# Mutations in a nanobody against a bacterial stress responsive A/B barrel domain

The target is a bacterial stress responsive A/B barrel domain, with the sequence: MIKHVVAFRMDKKLSADEKTDAMNKMKSLLEALPPKIDELEAAEVGINFNPTDAAFDVVLTTTHLSKEALGTYAGHPEHLEVLAYIRSVISERIVVDYEVS

The starting nanobody, numbered sequentially rather than by an antibody scheme, is: QVQLQESGGGLVQAGGSLRLSCAVSGITEIPDSTYWYRQAPGKQRELVAIIYSDGSTYYADSAKGRFTISRDNTKNTVYLQMDNLKPEDTAVYYCNAQIRGKIYWGQGTQVTVSS

The two are predicted to dock like this:
């Protein structure tokens, strides 16, 4: 079992309303992916409520059965279409991948 | 400071070819990924092609078979070779790179395809 955790910072050029709309759209698009991608077991998006110096704005946690499944998800057309939108509204993206059990 | 600079745009007749360049300056590190987007007047920005640091690529349906993305690591430059151009390819083309988790945009280069 693999967990793929991604944190995003939103683009600073976005207004407060644009930032909120973009984060909600990211959440909706990402959480709609599991029924479309066999290699994606689950997707959960959290929006951060606590702005500190170290804080990111949005976190994605995905679940995959194997490292191979994670790789297939990463290149999947449905995921890449969502990622193309996300790349247009963020300034930074960091990733941690780890094994569970 | 990291900067992305597109070049190679211009006016071309339908059926012609152009090669766009995206040069990265301010670092020597190869980007994790570089995307080409385009935006036509009155339309939303759309993905064209991706190249990853390992050399693997992805093409949107509109680009498949006509466009080729490539990289010259010695110049830290990504290219978009565009063949058999159509008026529908008229747009501002932007490069976008991820480097150590940060996202950078170029200023864009205009491509105009006349019929």

All structures and binding effects described here are computed, not measured.

## Round 1: Y35L+S56K

The predicted outcome of Y35L+S56K is improved engagement of the target, and the pair enters the baseline. In CDR1, leucine lies against target R87 as tyrosine did, with less bulk. CDR2 position 56 makes no lasting contact as either residue, while binder Y58 gains contact with target G75. Neither mutation can be credited alone.

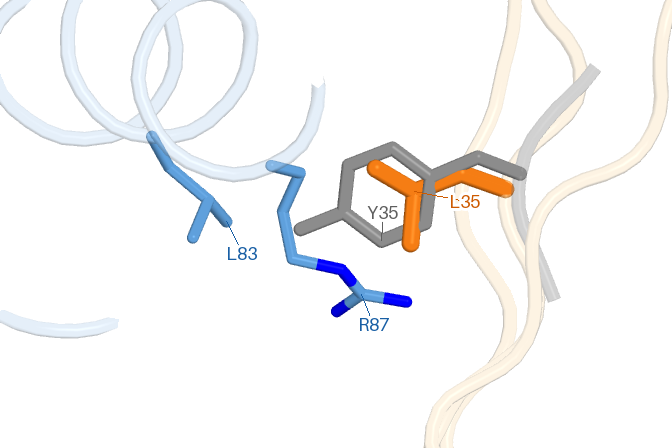
Y35L beside target L83 and R87, with the old side chain gray, the new one orange and target residues blue. In every panel, a dashed line is a polar contact in that particular model; the discussion ignores those that don't recur across predictions.

## Round 2: Y52F

In this model, Y52F appears to leave the binder better at binding, and it is carried forward. The CDR2 tyrosine only grazes target A74, L80 and L83, whereas phenylalanine rests on L80; dropping the hydroxyl plausibly suits this nonpolar helical patch. Binder Y58 trades target G75 for P77 and a hydrogen bond to E81, although binder Q98 loses its packing against target R93.

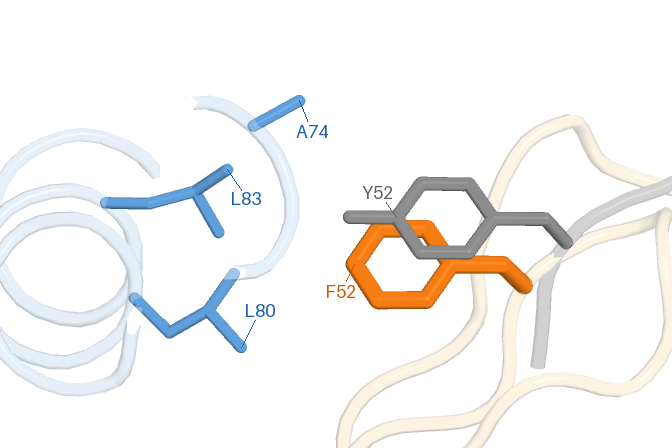
Y52F with target A74, L80 and L83.

## Round 3: I30K+T34V

In silico, I30K+T34V should not appreciably alter affinity, so the baseline stands. Neither CDR1 position has a stable target contact before or after, which probably explains the tolerance.

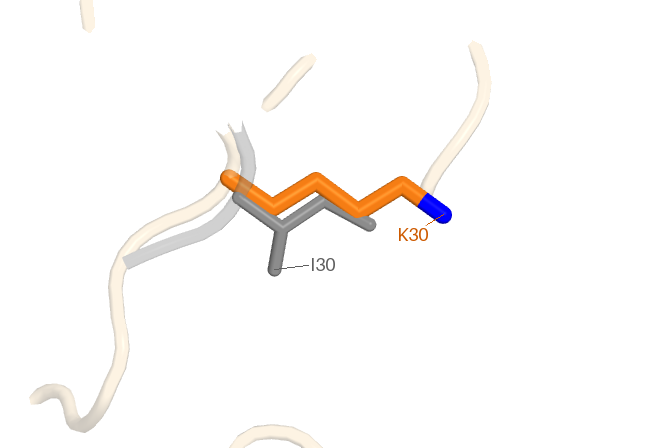
I30K, with no target residue near enough to draw.

## Round 4: I50Y+N96S

The computed outcome of I50Y+N96S is a large loss of binding. In CDR2, tyrosine keeps the isoleucine's contact with target L80 and adds hydrogen bonds to the backbone of L80 and A84. In CDR3, the shorter serine forfeits the asparagine's hydrogen bond to target R87. Either that loss or the added bulk could be responsible.

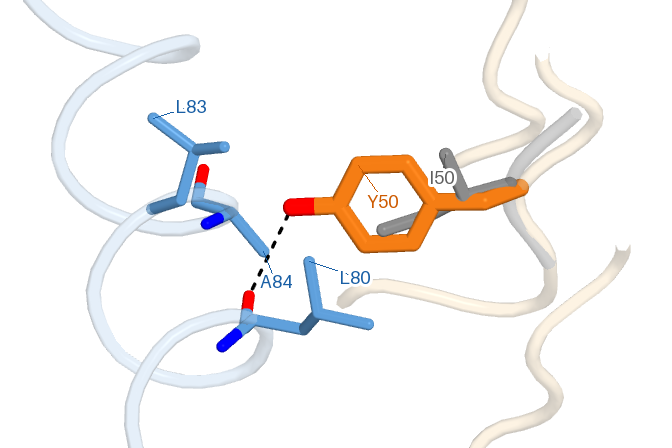
I50Y with target L80, L83 and A84.

## Round 5: K102Y+I103Q

For K102Y+I103Q, the model expects binding to fall sharply. In the baseline CDR3, K102 lies along target E92, while I103 contacts target R87, I90 and S91 and pairs backbones with S91. The variant docks differently, with Y102 brushing target E18 and Q103 disengaged, suggesting that this stretch anchors the orientation.

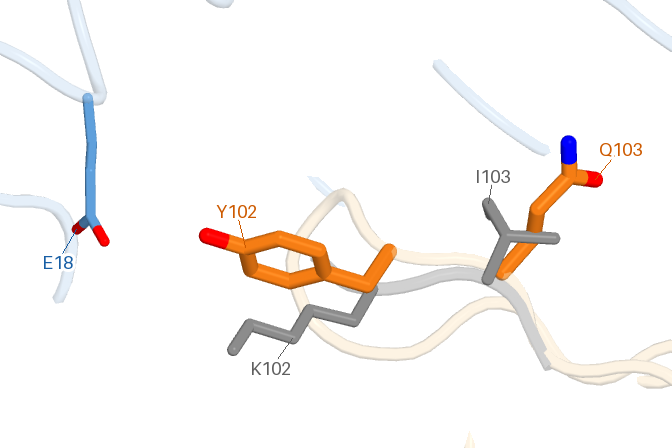
K102Y+I103Q near target E18, with the old binder overlaid on the new pose.

## Round 6: L35E+Y58K

In this binder, L35E+Y58K is predicted to reduce binding greatly. Charges replace L35, which covers target A84 and R87, and CDR2 Y58, which spans target P77, L80 and E81. Although opposite charges are available nearby, the variant cannot be placed reliably, so its contacts are unknown.

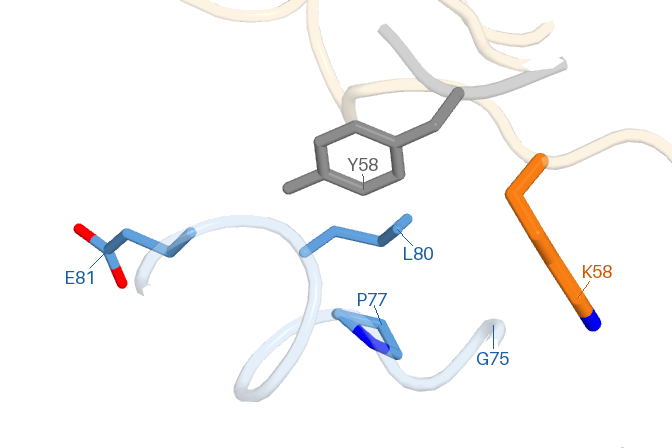
Y58K with target G75, P77, L80 and E81.

## Round 7: L35Y+K102R

The modelled outcome of L35Y+K102R is poorer engagement. The restored tyrosine still meets target A84 and R87, and arginine, like lysine, meets target E92. Binder F52, however, loses target L80. The larger side chains may disturb the seating, but their own contacts do not explain the decline.

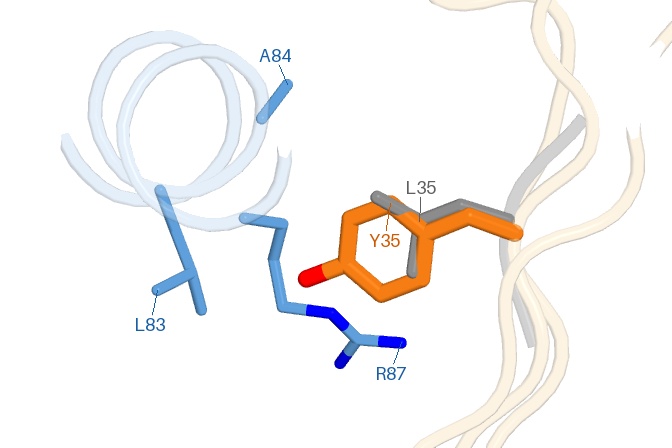
L35Y with target L83, A84 and R87.

## Round 8: I50T+Y58E

In this model, I50T+Y58E appears to leave the binder far worse at binding. The small, polar threonine no longer reaches target L80. Glutamate at 58 keeps L80 but gives up target P77 and E81, and binder F52 also leaves L80. The hydrophobic cover over this helix seems to come apart.

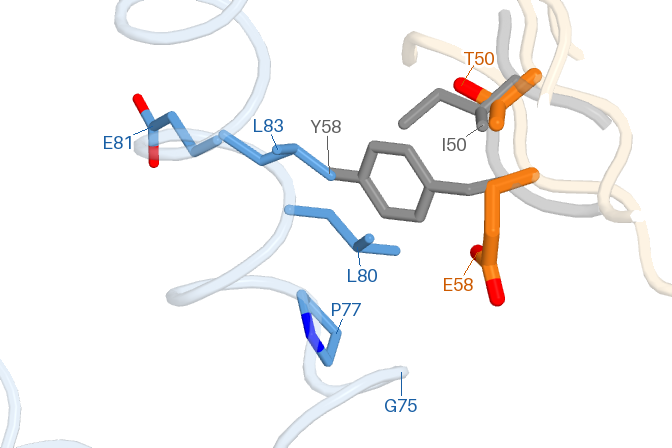
I50T+Y58E with target P77, L80, E81 and L83.

## Round 9: Q98W+G101W

In silico, Q98W+G101W should lower affinity substantially. In CDR3, Q98 only skims target R87 and R93, whereas W98 presses against both and I90. W101 keeps the glycine's backbone bond to target R93 and adds contact with E92 and I94. Binder F52 loses target L80, so the extra bulk may compromise the fit elsewhere.

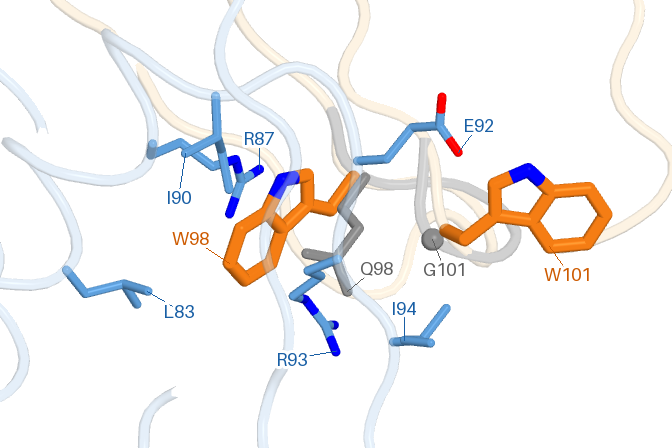
Q98W+G101W with target R87, I90, E92, R93 and I94.

## Round 10: S33E+Y58M

The expected outcome of S33E+Y58M is a large loss of binding. In CDR1, glutamate replaces the serine's hydrogen bond to target R87 with salt bridges to R87 and R93. Methionine abandons the tyrosine's site for target A74 and G75. Binder Y37 loses its hydrogen bond to the backbone of target A84, L47 moves from target A84 to L80, and F52 loses L80. The salt bridges apparently cannot offset this rearrangement.

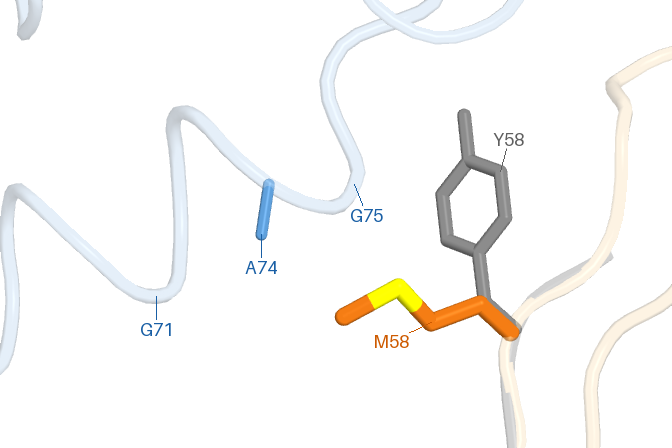
Y58M with target G71, A74 and G75, with the old binder overlaid on the new pose.

## Round 11: L35E+I50V

For L35E+I50V, the model expects binding to fall steeply. Glutamate forms a salt bridge with target R87 but loses the leucine's contact with A84, and the shorter valine falls short of target L80. Binder Y37 and L47 lose their respective hydrogen bond and contact at target A84, and Y58 leaves target P77. Nonpolar fit may matter more here than charge pairing.

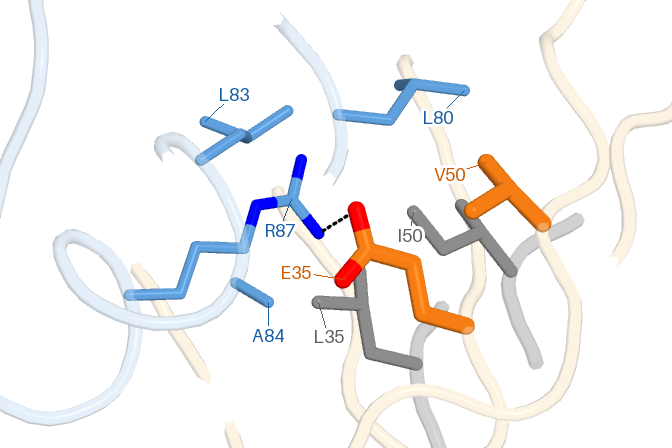
L35E+I50V with target L80, L83, A84 and R87.

## Round 12: F52W+I103R

In this binder, F52W+I103R is expected to reduce binding severely, and no dependable arrangement emerges. Tryptophan enlarges the ring that rests on target L80, while arginine puts a positive charge where isoleucine meets target R87, I90 and S91. Crowding and repulsion are both possible causes.

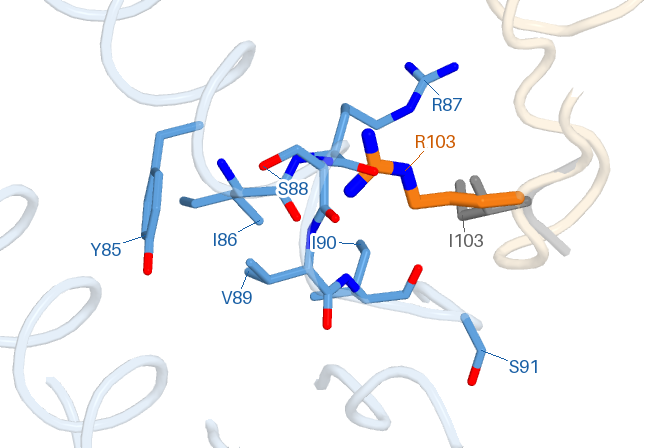
I103R with target R87, S88, I90 and S91, with the variant overlaid on the earlier pose.

## Round 13: F52L+Q98L

The predicted outcome of F52L+Q98L is essentially unchanged engagement, and the baseline is kept. Leucine at 52 maintains contact with target L80, suggesting that a ring is not essential. Leucine at 98 lies against target R93, which glutamine only skims. Binder L35 gains target L83, while Y37 loses its packing against target A84.

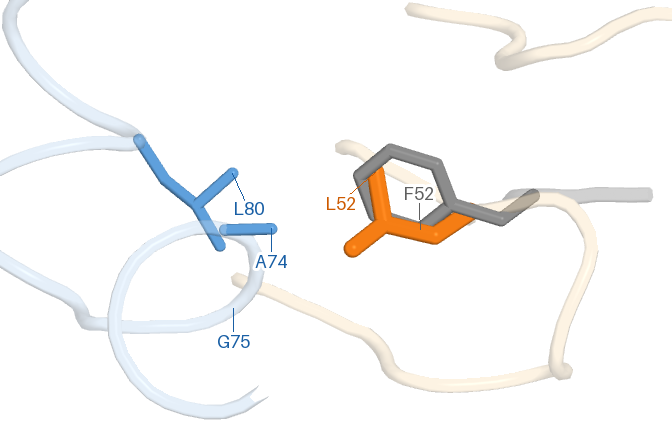
F52L with target A74, G75 and L80.

## Round 14: Y58S

In this model, Y58S appears to leave the binder much worse at binding. Serine scarcely reaches target L80 and loses P77 and the hydrogen bond to E81. A hydroxyl seems insufficient without the ring that positions it and covers the helix.

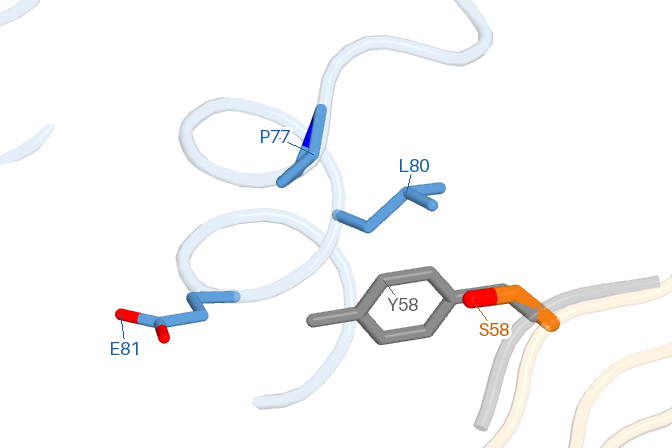
Y58S with target P77, L80 and E81.

## Round 15: Y58E

In silico, Y58E should lower affinity greatly. As in round 8, glutamate retains only target L80, and binder F52 loses that residue, so this damage does not require I50T. Repulsion from target E81 may compound the loss of the ring.

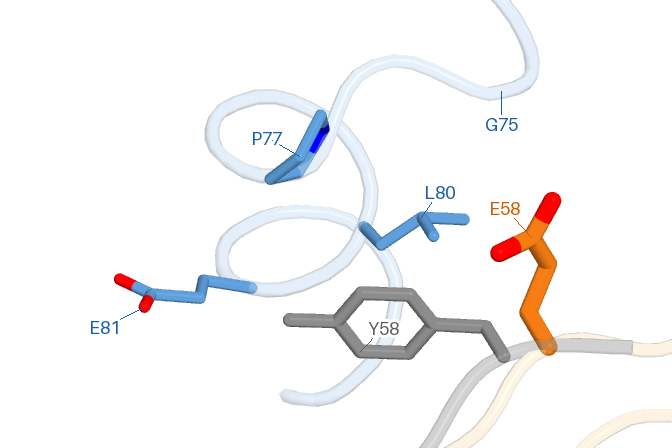
Y58E with target G75, P77, L80 and E81.

## Round 16: L35P+K102D

The computed outcome of L35P+K102D is a major loss of binding. Proline loses target A84 and R87, and aspartate loses target E92. The binder shifts, pulling Y37 off target A84 and Y58 off target P77. Proline may distort the binder's strand, and aspartate may be repelled by E92.

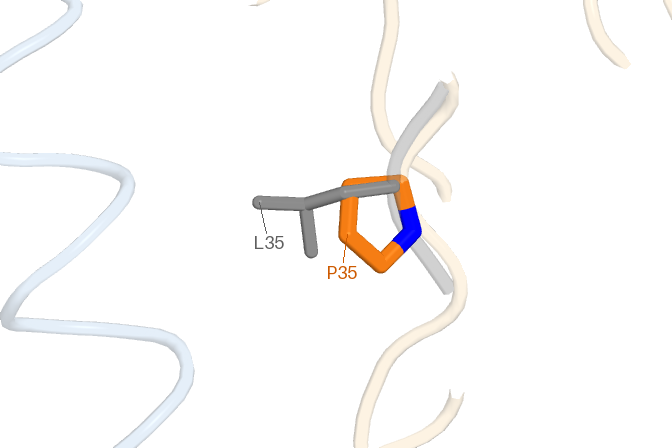
L35P, with the old binder overlaid on the new pose and no target residue near enough to draw.

## Round 17: T34V+Q98E

For T34V+Q98E, the model expects binding to rise, and both mutations join the baseline. Where glutamine makes only glancing contact, glutamate forms salt bridges with target R87 and R93 and lies along R93, with no loss elsewhere. Position 34 remains out of contact. Charge complementarity at 98 is the likelier cause, though Q98E is not tested alone.

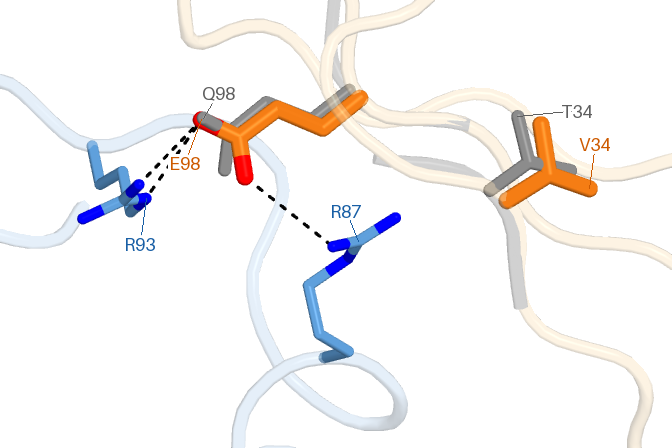
T34V+Q98E with target R87 and R93.

## Round 18: S33A+I103V

In this binder, S33A+I103V is predicted to reduce binding, so the baseline stands. Alanine lacks the serine's hydroxyl and hydrogen-bonds to target R87 through the backbone. Valine keeps target I90 and S91, including the backbone pairing, but no longer reaches R87. Both mutations plausibly loosen the hold on this arginine.

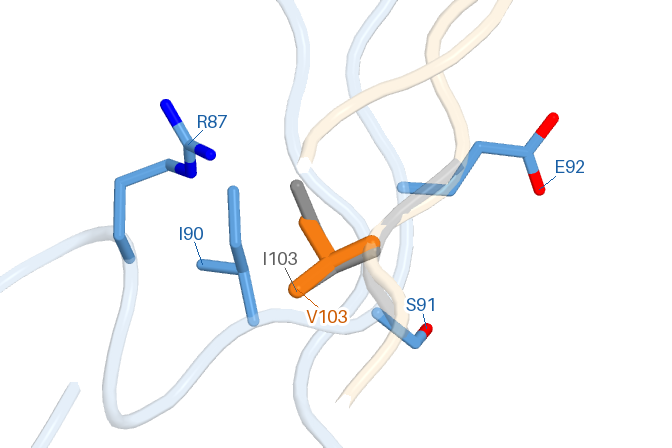
I103V with target R87, I90, S91 and E92.

## The final design

The best design is that of round 17, carrying T34V+Y35L+Y52F+S56K+Q98E. It has a confidently modelled interface and is predicted to bind far better than the starting nanobody.

Its sequence is: QVQLQESGGGLVQAGGSLRLSCAVSGITEIPDSVLWYRQAPGKQRELVAIIFSDGKTYYADSAKGRFTISRDNTKNTVYLQMDNLKPEDTAVYYCNAEIRGKIYWGQGTQVTVSS

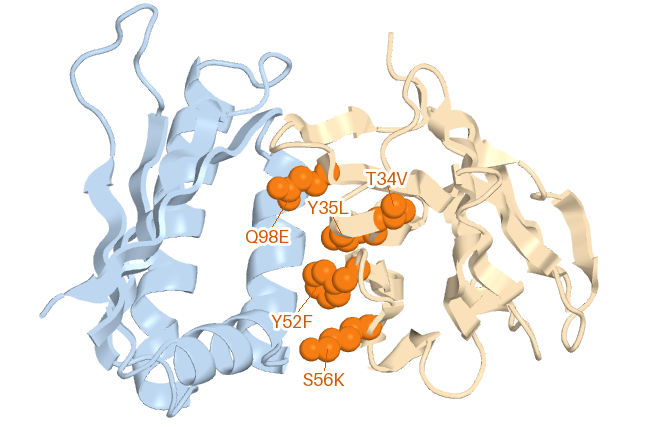
The final complex, with the target pale blue, the binder pale orange and the mutated side chains as orange spheres.

## What the target wants from a binder

Along the target helix from P77 to S88, the predictions favor a closely fitted, largely nonpolar surface. Binder I50 and a hydrophobic residue at 52, phenylalanine or perhaps leucine, cover target L80. Binder L35 and framework Y37 and L47 meet target A84, and W105 meets target S88. Tyrosine at 58 has the most direct support, combining a ring against target P77 and L80 with a hydrogen bond to E81.

Around target R87 and R93, they favor polar partners: binder S33 and N96 for hydrogen bonds to R87, and E98 to bridge both arginines. Along the target strand, binder G101 and I103 provide backbone pairing, with the isoleucine also reaching target R87 and I90, and K102 lying beside acidic target E92.

The predictions disfavor replacing Y58 and, on the evidence of paired mutations, charge or proline at 35, smaller residues at 50, polar residues at 103 and added bulk in CDR3. New salt bridges appear worthwhile only when the packing against target L80 and A84 survives.